A helical minibinder against a NUDIX hydrolase

The starting design was a 67-residue minibinder that laid two helices against its target, a NUDIX hydrolase from Candidatus Moranbacteria. All structures and binding effects here were predicted by computation, not measured in a laboratory.

Target sequence: MVIWLEDNFGVHCQNPREGLMAVKVACILIEKEGRILLVKDGDFWSLPGGKIEKGESEIACMKREVAEEICEEVISVTRRLPGLFRGISPTRRKNIEVAVFVGDIAGSGLSQEGEHESCWFAWDNVFSQNLSVITENILKFYLRIKKGE

Starting design: NLALEYKLAIEQAEAQFAEMKAYYEAVSPKLSPENRKEFDKDFKKAKKEYEKRLADLKFYYDFYAKQ

Here is the predicted structure of the unmutated complex.
């Protein structure tokens, strides 16, 4: 253990090399009737998704995670947001780099048999929820590009 | 407006790298020579990946901004 850098750089690690590395993540933004589907991971709401496994594409990862977390099938992917979203995962306590897709699922998104609790949040309510900084940034980015301004 | 989207992604990538570079500069001098060697290699790799990603974003920004 070399340094704790939590207060200055937002990184919670015992090994300083972890402050330069990031877990690769893929997730999906699903919007229906002015509401966004989020899943609960610990105390935080986030987009459905997870860690990209070795040899797995971003899309394959995102679809697998949706099936595992909420028991849903992704039926369309309309786009990938440009770039990557980097931040600290509060549950992993590590940097993550997130590829974000926009798409849709076959069902309601509310299966109780999935690994995570899920909920649809209206845009006027979602930012009052306990979101990680990276989730909040993704949603704000999406709103800006959606407005076309 | 795809040009706006890429502009925002560029600004985000630049801010993210600036934070990583600040972290590297604060930590690297505090490490033993052996640990610093590996830390410097990690940063070089991260910088190269960032430069590739930024170049790609700028290419698309320039393309869409000219339409």

Along the binder's first helix, Glu5 paired with target Arg79, Leu8 rested against target Phe141 and Arg144, and Met20 and Tyr23 met target Leu20. From the second helix, Asp42 and Arg53 formed salt bridges with the target's Arg17 and Glu97, respectively.

The first step, phenylalanine 39 to tryptophan with leucine 57 to lysine, was a large loss for predicted binding. Binder Phe39 had nestled against target Pro16, Arg17 and Leu20, and the variant could not be placed reliably. The larger ring may have crowded that patch, though the lysine could also have contributed.

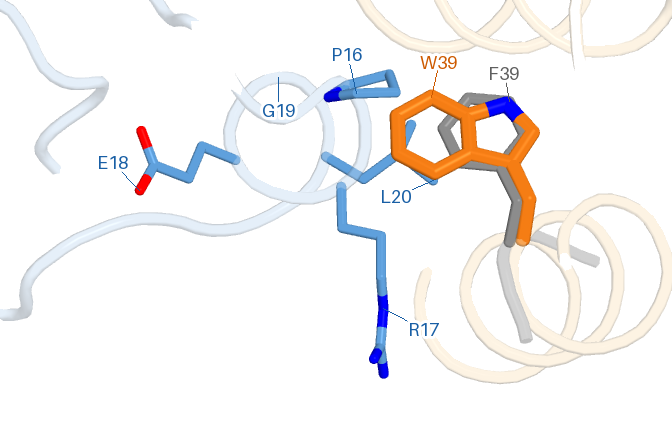
Phenylalanine 39 (gray) to tryptophan (orange), overlaid on the earlier pose, with target Pro16, Arg17 and Leu20 in blue. Dashes in these pictures mark polar contacts in a single prediction; the discussion ignores those that don't recur across predictions.

With glutamate 5 to methionine, glutamine 16 to aspartate, tyrosine 24 to valine and leucine 57 to histidine introduced, predicted affinity fell. Binder Met5 gained nonpolar contact with target Pro82 and Phe141, which perhaps did not repay the lost salt bridge to Arg79.

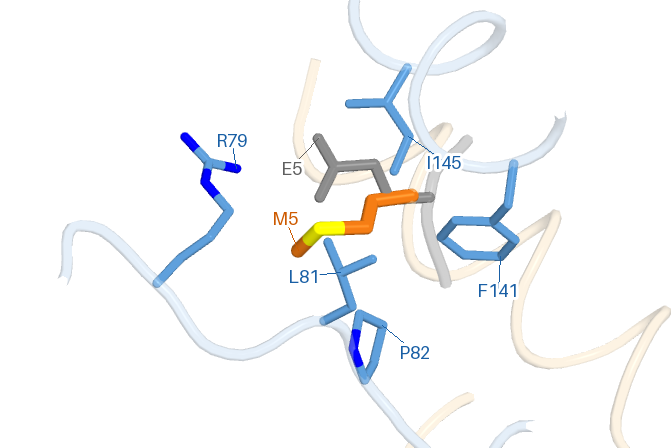
Glutamate 5 to methionine, beside target Arg79, Pro82, Phe141 and Ile145.

The variant with glutamate 5 to valine and tyrosine 23 to methionine was computed to be a far weaker binder than the current lead. No dependable pose emerged. The mutations removed both the charge facing target Arg79 and the hydroxyl suited to bonding with the target's Pro16 backbone.

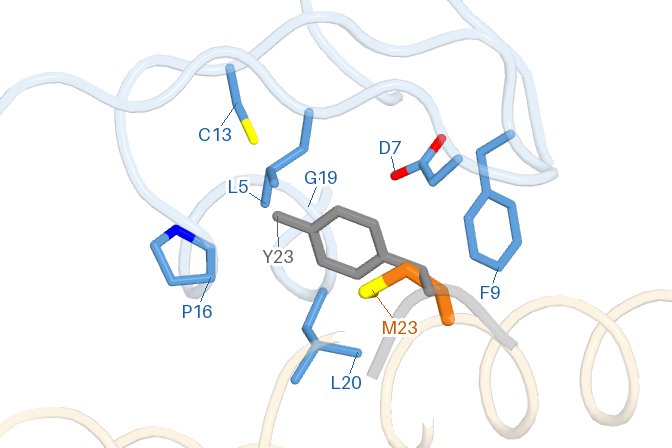
Tyrosine 23 to methionine, among target Phe9, Pro16, Gly19 and Leu20.

Combining tyrosine 23 to phenylalanine, glutamate 38 to glutamine, aspartate 42 to glutamate and leucine 57 to isoleucine gave much poorer modelled binding. These conservative mutations may have disturbed polar contacts around target Pro16 and Arg17, but the structure was too uncertain to tell.

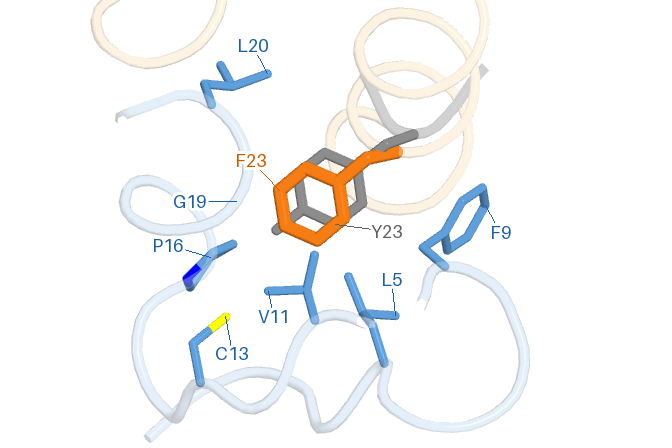
Tyrosine 23 to phenylalanine, overlaid on the earlier pose near target Phe9, Pro16 and Leu20.

Changing methionine 20 to glutamine and leucine 57 to histidine was expected to compromise binding. Binder Gln20 still touched target Leu20 but no longer Arg86, and His57 only grazed target Gly83. Binder Gln12 also lost its hydrogen bond to the target's Leu84 backbone, suggesting a wider loosening.

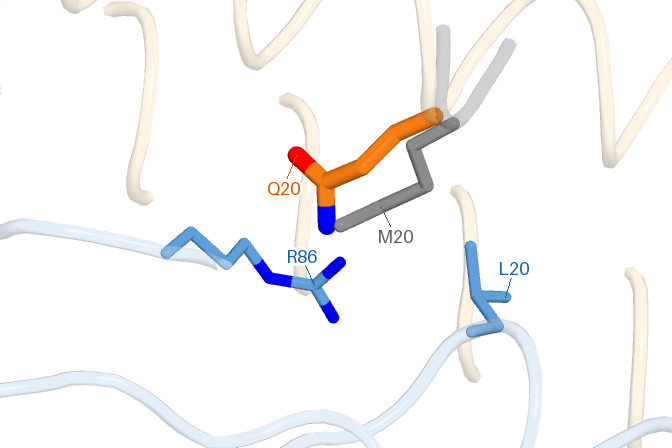
Methionine 20 to glutamine, with target Leu20 and Arg86.

Together, leucine 2 to glutamate, leucine 4 to methionine, glutamate 5 to glycine and leucine 8 to phenylalanine were about neutral for predicted binding, so the starting design stayed. Binder Phe8 kept the leucine's partners. Gly5 could not pair with target Arg79, but binder Glu2 took over that salt bridge, which may have compensated.

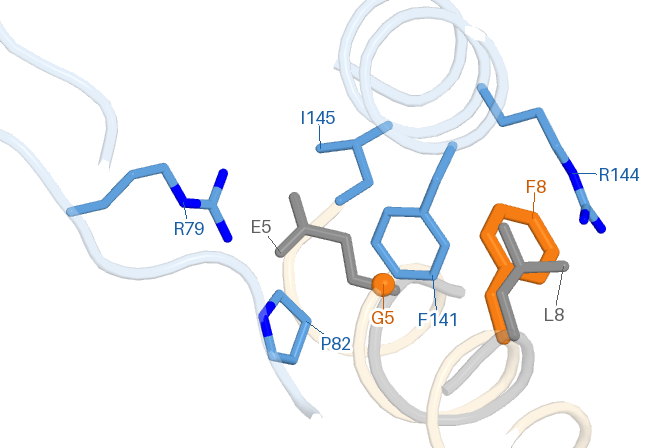
Leucine 8 to phenylalanine and glutamate 5 to glycine, near target Arg79, Phe141 and Arg144.

With glutamate 5 to aspartate, tyrosine 6 to phenylalanine, leucine 8 to histidine and glutamate 19 to serine in place, computed affinity dropped sharply. The complex had no trustworthy arrangement. Possibly the shorter acid reached target Arg79 poorly, or the polar histidine suited target Phe141 less well than leucine had.

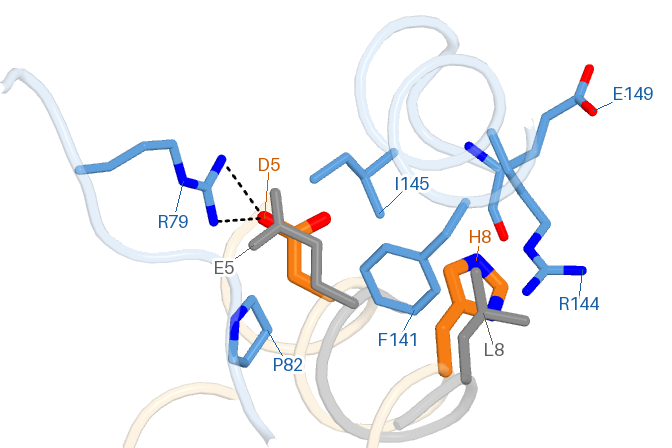
Glutamate 5 to aspartate and leucine 8 to histidine, near target Arg79, Phe141 and Arg144.

The variant carrying leucine 4 to lysine, glutamate 5 to asparagine, glutamine 12 to glutamate and tyrosine 24 to lysine was predicted to bind far more weakly than the current lead. Its placement was unresolved. It removed the acid facing target Arg79, but with every mutation altering charge, the cause remained open.

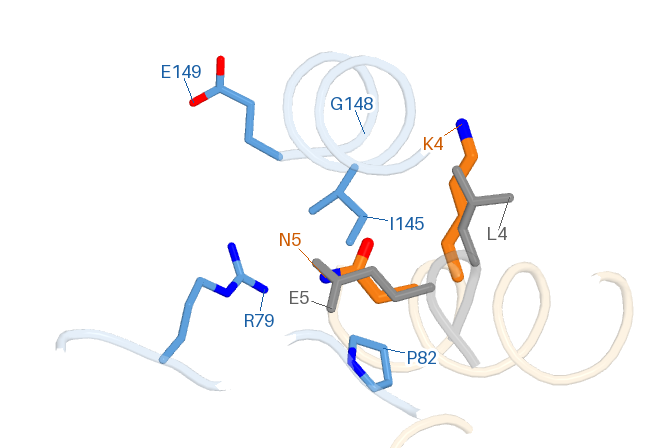
Glutamate 5 to asparagine and leucine 4 to lysine, near target Arg79, Ile145 and Glu149.

The variant with lysine 30 to glutamate and phenylalanine 43 to proline showed much poorer predicted binding, with no convincing pose. Binder Lys30 had made no lasting contact, whereas Phe43 had leaned on target Leu20. Proline removed that ring and, lacking a backbone amide hydrogen, probably disrupted the second helix.

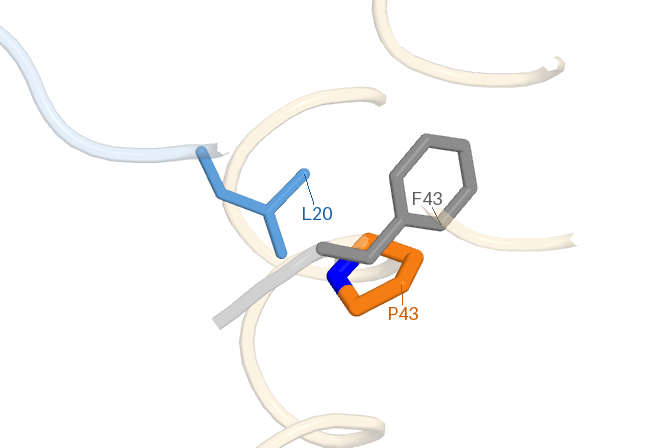
Phenylalanine 43 to proline, overlaid on the earlier pose beside target Leu20.

Mutating glutamate 5 to leucine and glutamate 19 to serine was expected to impair binding. Binder Leu5 lay against target Pro82 and Ile145, while Ser19 merely brushed the target. Again, nonpolar contact seemed a poor substitute for pairing with target Arg79, although binder Arg53 lost its salt bridge too.

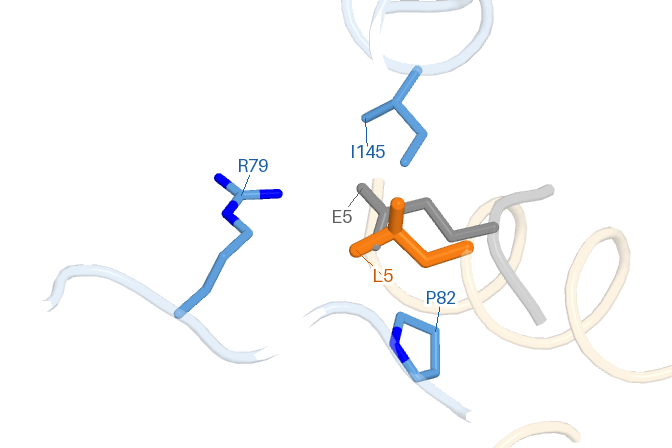
Glutamate 5 to leucine, with target Arg79, Pro82 and Ile145.

Tyrosine 6 to isoleucine with alanine 22 to phenylalanine was a heavy loss for computed binding. Binder Tyr6 had rested on target Pro82, and Ala22 had skimmed target Phe9. Losing one ring or making room for the other might have been costly, but no reliable structure distinguished these possibilities.

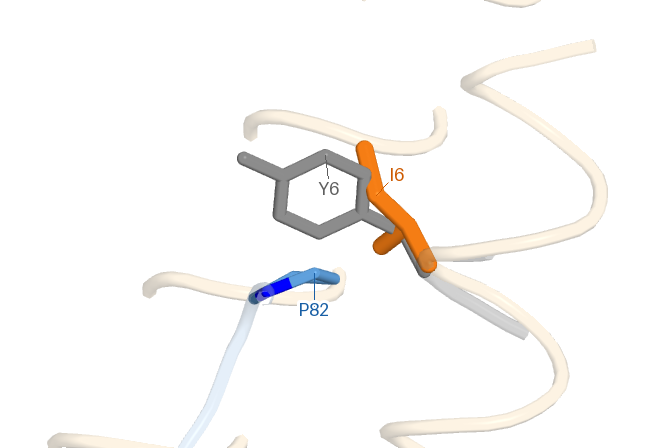
Tyrosine 6 to isoleucine, beside target Pro82.

With phenylalanine 39 to isoleucine and alanine 46 to valine introduced, predicted affinity rose, and this variant became the current lead. Binder Ile39 retained only target Pro16, while Val46 edged toward target Leu20 and Met21, and binder Asp42 gained contact with Met21. Redistributing bulk may have seated the helix better, even though binder Arg53 lost its bridge to target Glu97.

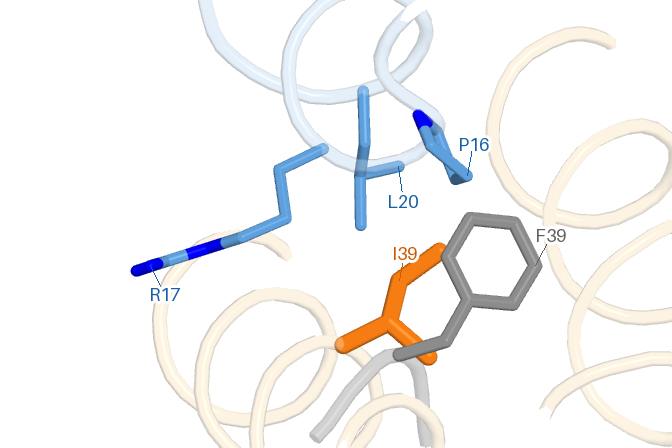
Phenylalanine 39 to isoleucine, with target Pro16, Arg17 and Leu20.

The variant with tyrosine 6 to glutamine and arginine 53 to tryptophan was modelled as a weaker binder than the current lead. Binder Trp53 covered target Gly83 as well as Leu84, but binder Gln6 and Leu57 both let go of target Pro82. Leaving that nonpolar ring less covered may have outweighed the new packing.

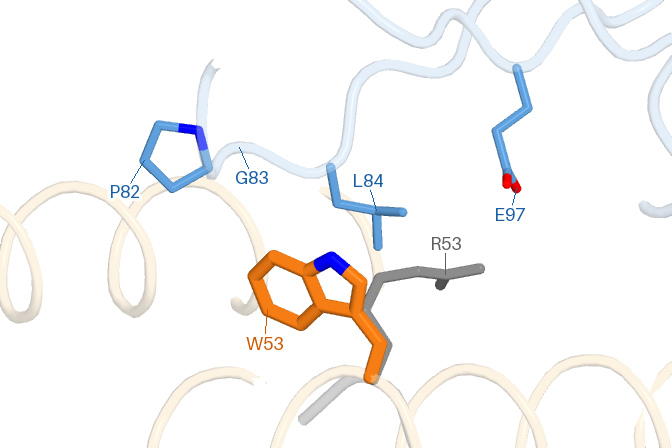
Arginine 53 to tryptophan, near target Pro82, Gly83, Leu84 and Glu97.

Pairing leucine 8 to isoleucine with aspartate 42 to serine gave poorer predicted binding. Binder Ile8 kept the same neighbours, whereas Ser42 offered target Arg17 a hydrogen bond in place of a salt bridge. The missing charge seemed the likelier cause.

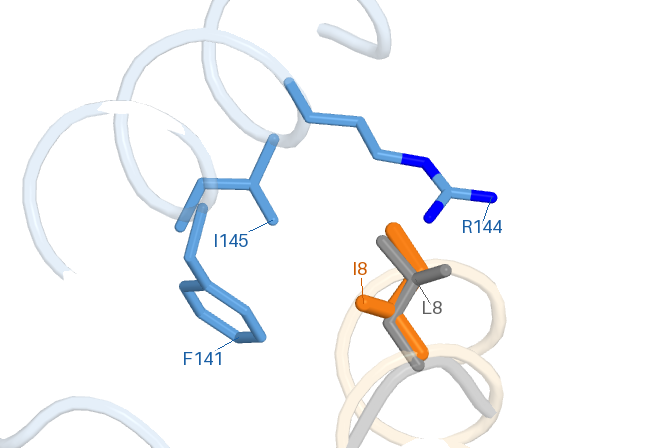
Leucine 8 to isoleucine, against target Phe141, Arg144 and Ile145.

Changing asparagine 1 to aspartate, glutamate 19 to lysine, phenylalanine 43 to tyrosine and arginine 53 to tyrosine was expected to compromise binding severely. Binder Tyr43 still met target Leu20, and Tyr53 added a hydrogen bond to the target's Leu84 backbone. Faint contacts at binder positions 1 and 19 vanished and Leu57 left target Pro82, but these changes hardly explained so large a drop.

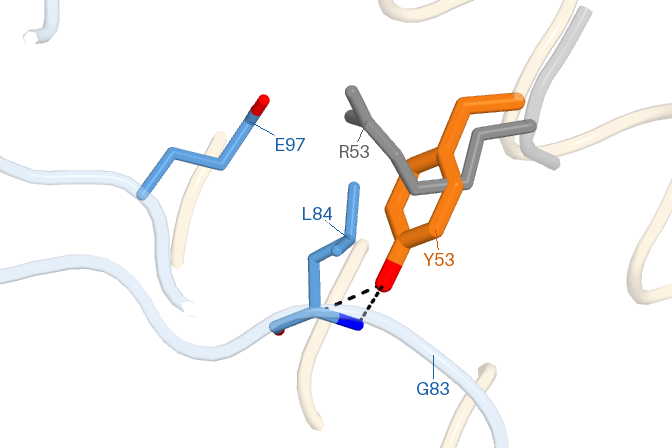
Arginine 53 to tyrosine, near target Gly83, Leu84 and Glu97.

The step combining asparagine 1 to serine, glutamine 12 to asparagine, methionine 20 to aspartate and lysine 41 to glutamate was a gain for predicted binding, and all were kept. Where methionine had simply packed, binder Asp20 formed a salt bridge with target Arg86 and a hydrogen bond with Asn95. That plausibly outweighed the backbone hydrogen bond lost at binder position 12, though no mutation was tested alone.

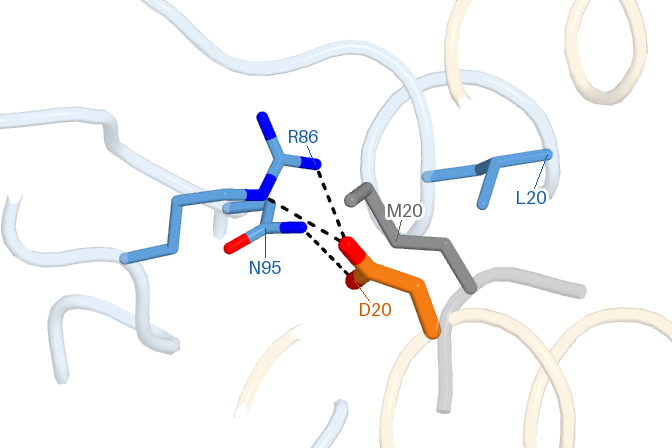
Methionine 20 to aspartate, with target Leu20, Arg86 and Asn95.

With leucine 4 to phenylalanine and aspartate 20 to glutamate introduced, computed affinity rose, and both were retained. Binder Phe4 extended the leucine's contact with target Gly148 to Glu149. Binder Glu20 gave up target Leu20 but kept both polar partners, while binder Tyr23 and Val27 settled onto target Pro16. Either the broader ring or the longer acid could have helped.

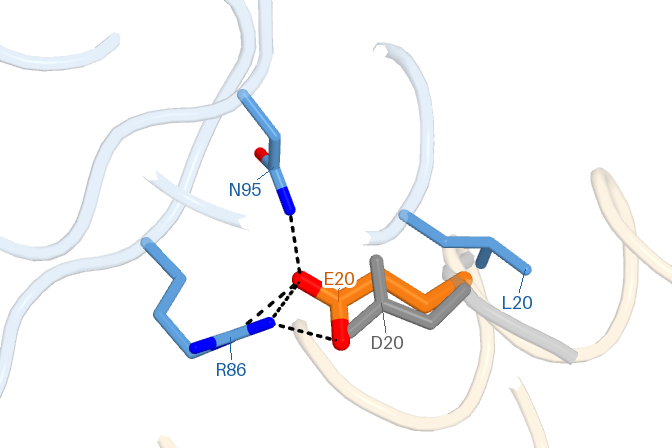
Aspartate 20 to glutamate, with target Leu20, Arg86 and Asn95.

That design was the best overall, with far better predicted binding than the start and a confidently modelled interface. It carried Ser1, Phe4, Asn12, Glu20, Ile39, Glu41 and Val46.

Final design: SLAFEYKLAIENAEAQFAEEKAYYEAVSPKLSPENRKEIDEDFKKVKKEYEKRLADLKFYYDFYAKQ

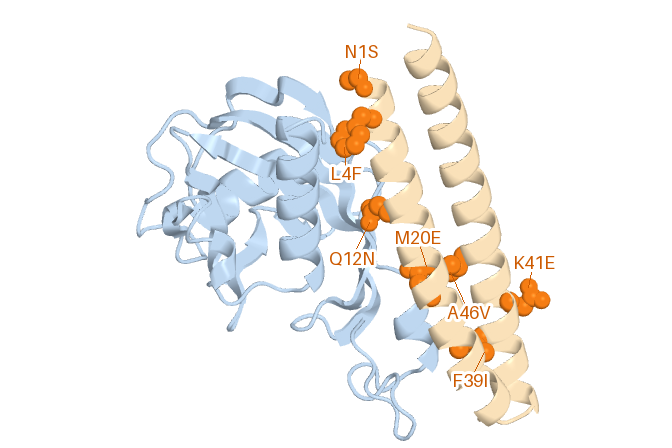
The final complex, with the target pale blue, the binder pale orange and side chains changed from the start as orange spheres.

So what did this target want? The predictions favored acids facing its arginines: binder Glu5 at Arg79, aspartate or glutamate at binder position 20 near Arg86 and Asn95, and binder Glu38 and Asp42 at Arg17. Between those pairs they favored packing, with binder Tyr6 on target Pro82, Leu8 on target Phe141, and binder Tyr23, Ile39, Phe43 and Val46 around target Pro16 and Leu20, where Tyr23 also bonded to the target's backbone.

They disfavored designs that removed an arginine's acidic partner without replacement, gave up either tyrosine at binder positions 6 and 23, enlarged position 39 to tryptophan, or put proline in the second helix. Because mutations always came in groups, each of these preferences remained an inference.